Target, the bacterial HPr-like protein Crh: MIRISLRIGQPAGIHARIAAQAVLLASRYSSSVFVRTSGGTASLTRLADLLGLDIDYGQTVELLADGPDEAAALEEIGSFLRSGSHDERTLGHE

Starting design, a 64-residue minibinder: SEKLREIVKEFLRNFIEMLGMSPEEAIRETAEVLVDFFGVEDPREKRAILAFVRELGEEVEREQ

The site on Crh was mostly helical. Target residues A16, A20, V23, L24, L25, L47, A48 and L51 formed a nonpolar surface, with the positively charged R17 and R28 alongside. Helix 1 of the binder covered much of it with I7, F11, N14, F15, M18 and L19, while E10 hydrogen-bonded to the backbone of target L47. From helix 2, E29 and E32 formed salt bridges with target R17, V33 lay against target R17 and A20, and F37 reached target L24, L25 and R28.

All structures and effects described here were computed, and none was confirmed by experiment.

## Variant 1: E29Q

The predicted effect of E29Q on binding was neutral. In helix 2 of the binder, E29 had formed a salt bridge with target R17, which the uncharged glutamine only grazed. Binder L34 also gained a contact with target L24. The bridge seemed dispensable, perhaps because binder E32 still paired with the same arginine. The starting design remained the current lead.

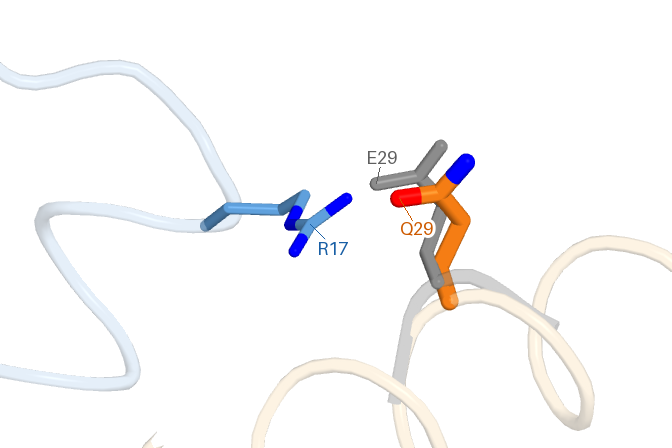
E29Q beside target R17, with the old side chain in gray, the new one in orange and the target in blue. Dashes in these pictures mark polar contacts in a single prediction; the discussion ignores those that don't recur across predictions.

## Variant 2: F37V

F37V improved the predicted affinity for the target. The helix 2 phenylalanine had rested on target L24, L25 and R28. Valine kept both leucines and met Q21 in place of R28. Elsewhere, binder F15 gained target A20 and binder L34 gained target L24, which suggested that the smaller side chain let both helices settle more snugly. This variant became the current lead.

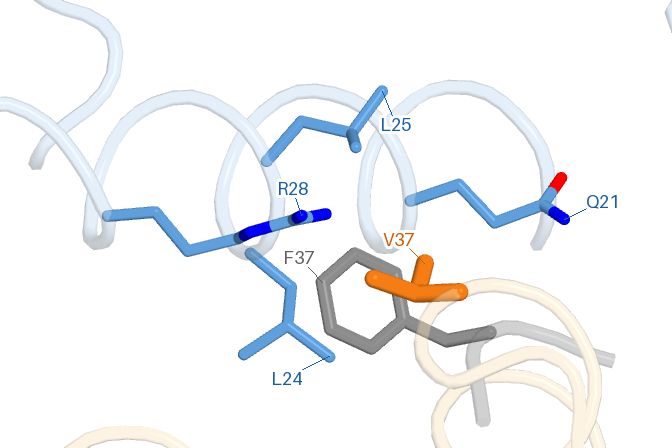
F37V with target Q21, L24, L25 and R28.

## Variant 3: V37Y

In the modelled complex, V37Y was an affinity-reducing change. Tyrosine gave up target Q21 and returned to the phenylalanine's partners, L24, L25 and R28, while binder F15 lost target A20. In this background, a bulky ring may have undone part of the fit that valine allowed. V37 was kept.

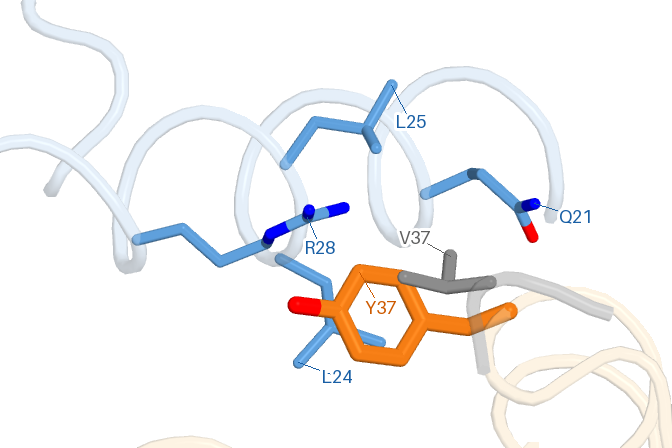
V37Y with target Q21, L24, L25 and R28.

## Variant 4: F15I

F15I was predicted to weaken binding severely. From helix 1, the binder's F15 had spanned target A16, A20 and L47. The isoleucine variant could not be placed reliably on the target, so there were no new contacts to read. A shorter, branched side chain probably could not fill the space that the ring occupied over the two small alanines. The change was dropped.

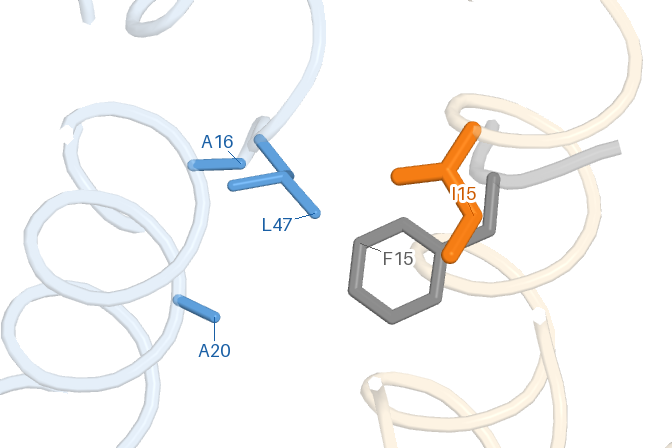
F15I with target A16, A20 and L47.

## Variant 5: E32Q

For E32Q, the computed effect on binding was neutral. The helix 2 glutamate had both lain against target R17 and formed a salt bridge with it. Glutamine, of nearly the same shape, preserved the contact without the charge. That appeared sufficient with binder E29 still present. The current lead kept E32.

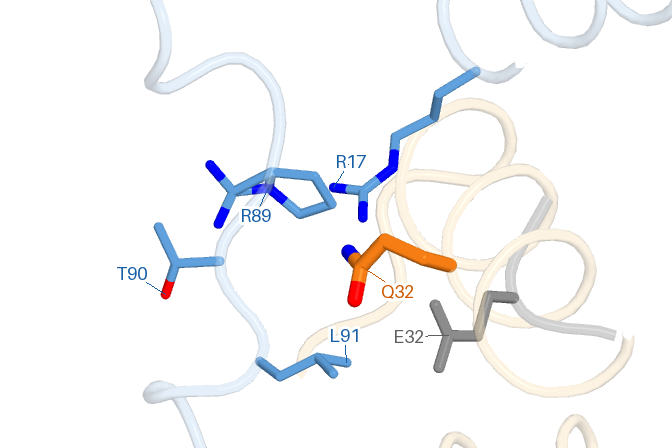
E32Q with target R17, R89, T90 and L91.

## Variant 6: E32K

E32K weakened the predicted affinity for the target. The salt bridge was replaced by a positive lysine close to the positive target R17. Since simply removing the charge had been tolerated, repulsion was a likelier cause than the missing bridge. The change was not carried forward.

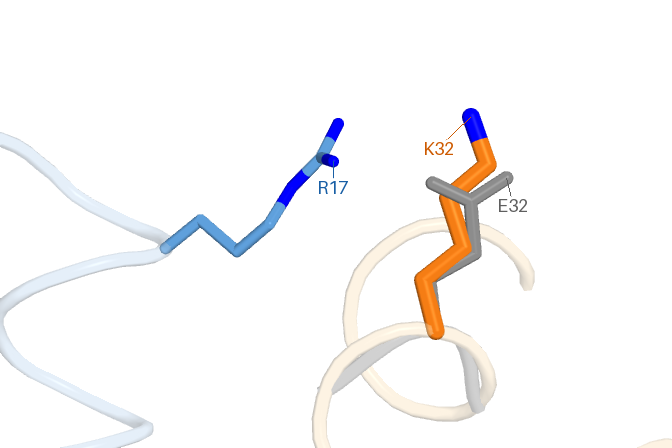
E32K beside target R17.

## Variant 7: E10Q

For the binder modelled with its target, E10Q was an affinity-enhancing change. Despite its hydrogen bond in the starting design, E10 in helix 1 had no consistent partner in the current lead. Glutamine hydrogen-bonded to the backbone of target T45 and L47 and also leaned against L47. Its amide can both donate and accept hydrogen bonds, which plausibly suited this stretch of backbone better than a carboxylate that only accepts. The current lead became E10Q/F37V.

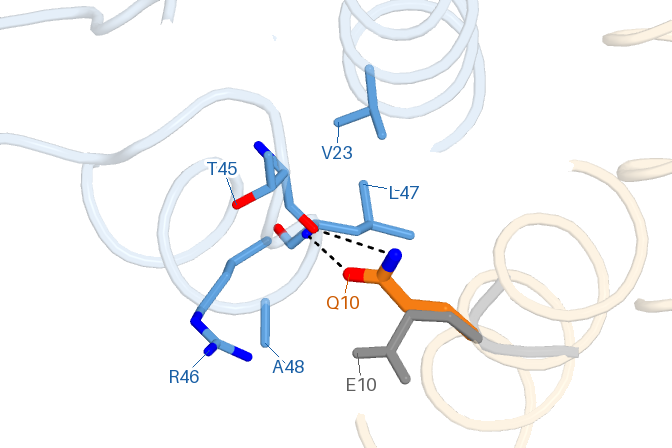
E10Q with target V23, T45, R46, L47 and A48.

## Variant 8: E32Q

E32Q, now made on E10Q/F37V, had no appreciable effect on predicted binding. As before, glutamine stayed against target R17 and lost the salt bridge. The repeat supported the view that this position did not need its own negative charge. E32 was retained.

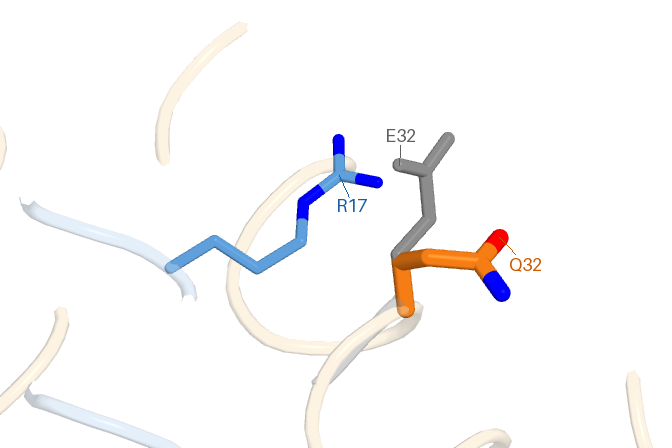
E32Q beside target R17.

## Variant 9: F38G

The expected effect of F38G was neutral for binding. In helix 2, the binder's F38 had only brushed target L24, and glycine made similarly faint contact with target R28. The ring apparently added little to the interface, although this did not establish whether a real helix would tolerate the flexibility of glycine. F38 stayed.

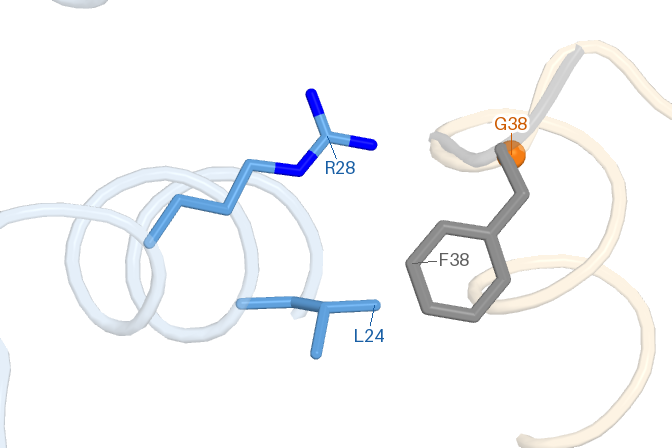
F38G with target L24 and R28.

## Variant 10: E29K

E29K sharply weakened the computed affinity for the target. Lysine lost the salt bridge and scarcely reached target R17. Binder E32 and V33 also stopped packing against that arginine, which formed a new salt bridge with binder D36. Because glutamine had been tolerated at position 29, the likely explanation was that the positive charge displaced R17 and disturbed its other contacts. The change was discarded.

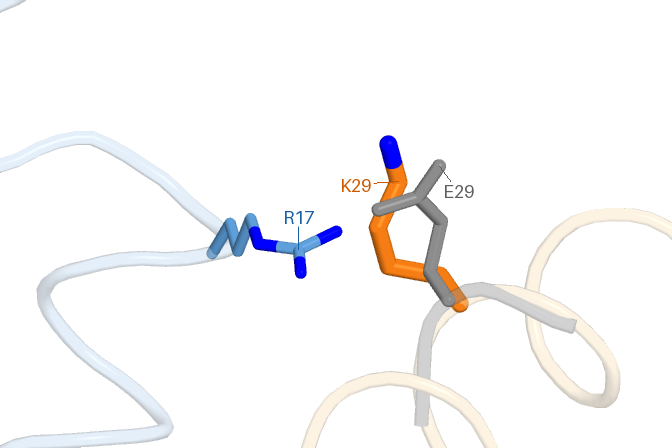
E29K beside target R17.

## Variant 11: N14T

In the predicted complex, N14T was an affinity-enhancing change. Threonine in helix 1 met the same target residues as asparagine, L47 and A48. Binder Q10 no longer packed against target L47, and binder F15 lost target A20, so the contacts did not explain the gain. One possibility was that threonine's methyl group suited this nonpolar patch better than an amide. The current lead became E10Q/N14T/F37V.

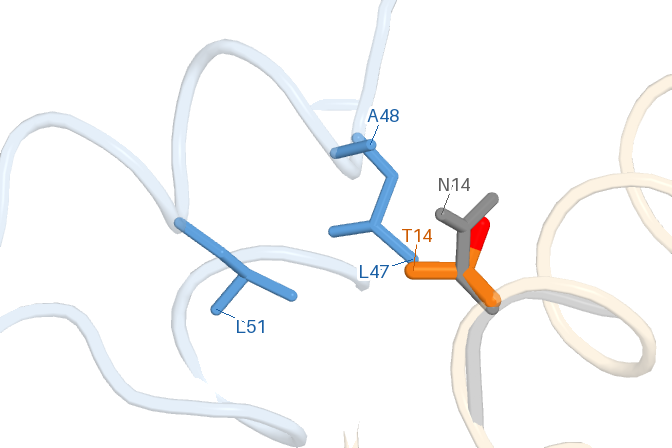
N14T with target L47, A48 and L51.

## Variant 12: E29D

E29D made essentially no difference to predicted binding. Aspartate is one methylene shorter than glutamate but still formed the salt bridge with target R17, whose long, flexible side chain could presumably accommodate the difference. The current lead kept E29.

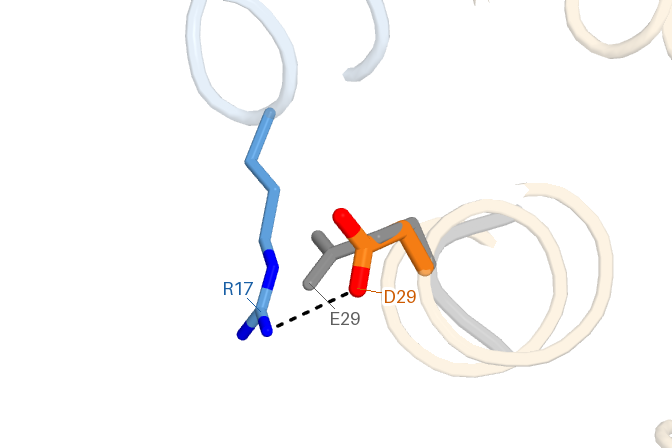
E29D beside target R17.

## Variant 13: V33T

The modelled effect of V33T on binding was neutral. The helix 2 valine had touched target R17, A20 and Q21. Threonine, similar in shape but more polar, kept A20 and Q21 and lost R17. Binder D36 picked up a salt bridge with that arginine, which may have offset the loss. V33 was retained.

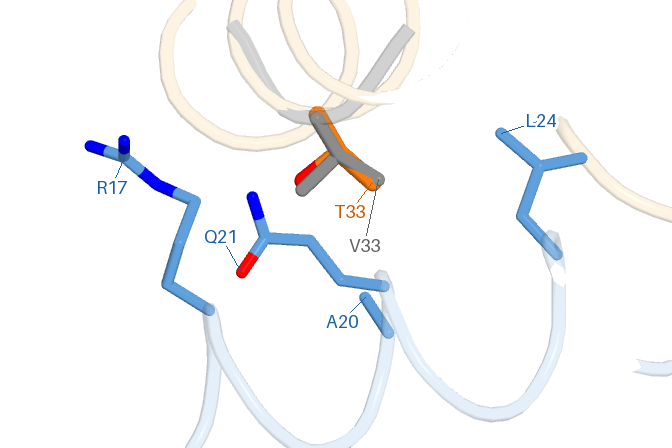
V33T with target R17, A20, Q21 and L24.

## Variant 14: V37Y

V37Y, this time made on E10Q/N14T/F37V, left the predicted affinity about where it was. Tyrosine again traded target Q21 for R28 while keeping L24 and L25. Its earlier penalty had coincided with binder F15 losing target A20, a contact the current lead already lacked. The cost of a large ring here therefore seemed to depend on the rest of the interface. V37 stayed.

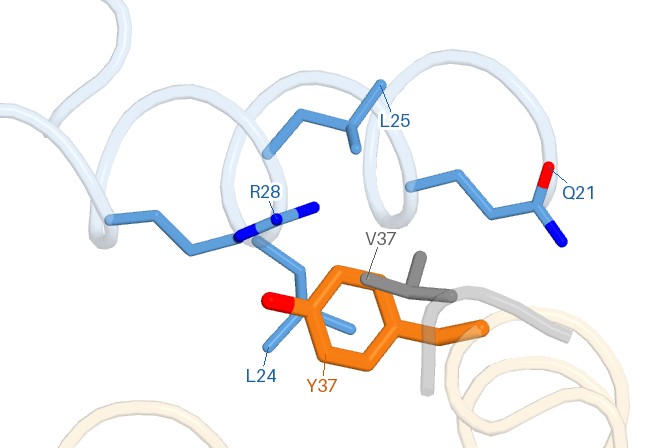
V37Y among target Q21, L24, L25 and R28.

## Variant 15: I7H

In the computed complex, I7H was an affinity-reducing change. The helix 1 isoleucine had rested on target L24. Histidine kept that contact and added target S27, and binder Q10 regained its packing against target L47, but the salt bridge between binder E32 and target R17 disappeared. Losing that bridge had been harmless in E32Q, so a poorer match between the polar ring and the leucine seemed the more likely cause. I7 was kept.

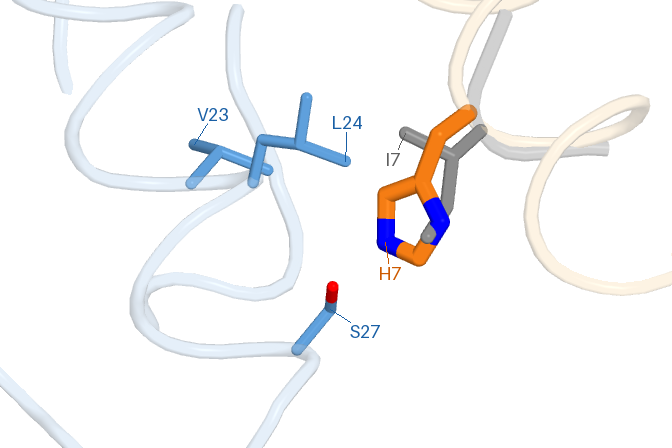
I7H with target V23, L24 and S27.

## Variant 16: D36H

D36H was predicted to have little or no effect on binding. The helix 2 aspartate had hydrogen-bonded to target Q21, whereas histidine lay against the same residue without that bond. Either interaction appeared to serve about equally well, and the change was not adopted.

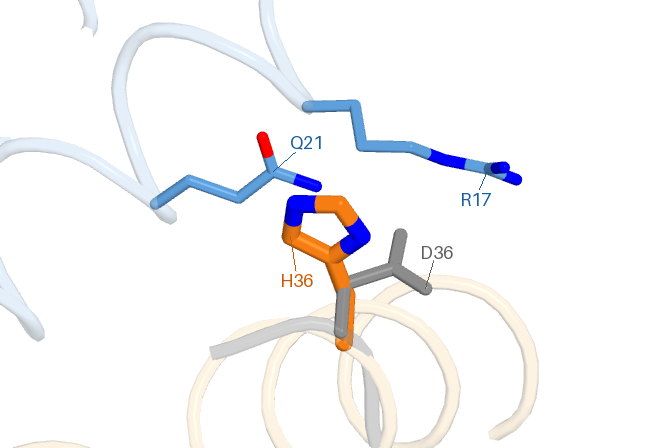
D36H with target R17 and Q21.

## Final design

The best design was E10Q/N14T/F37V. Its predicted binding was far better than that of the starting design, and its interface was modelled with confidence.

Final sequence: SEKLREIVKQFLRTFIEMLGMSPEEAIRETAEVLVDVFGVEDPREKRAILAFVRELGEEVEREQ

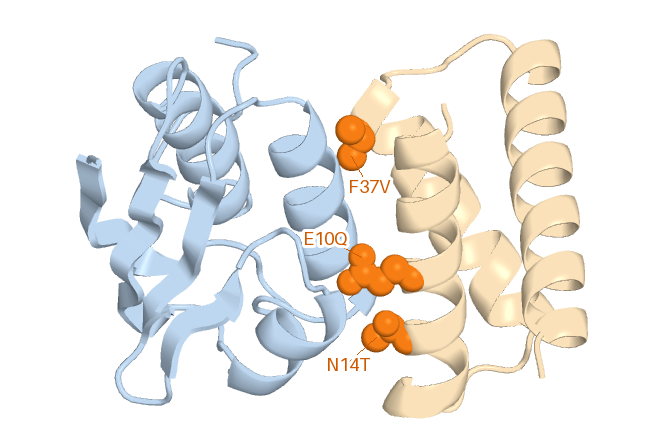
The final complex, with the target in pale blue, the binder in pale orange and the side chains changed by E10Q/N14T/F37V as orange spheres.

## What Crh wants from a binder

The predictions favored a largely nonpolar face on helix 1. Binder F11 and F15 together covered target A16, A20, V23, L24 and L47, while M18 and L19 extended the coverage to target A48 and L51. Of these four, only F15 was varied, and its aromatic ring was strongly preferred to isoleucine. Against target L24, position 7 did better with isoleucine than with histidine. Position 10 favored glutamine, hydrogen-bonded to the backbone of target T45 and L47, and position 14 favored threonine over asparagine. In the final model, the untested binder K3 also hydrogen-bonded to the backbone of target S27.

On helix 2, the predictions favored a compact valine at position 37, against target Q21, L24 and L25. Aromatic residues there did worse or at best drew level. Positions 33, 36 and 38 each tolerated the one change tried. Near target R17, positions 29 and 32 each accepted an acid or a neutral amide, although both charges were never removed together. The changes to avoid for predicted binding were a positive charge at either of those positions, especially 29, loss of the ring at 15, and a polar ring at 7.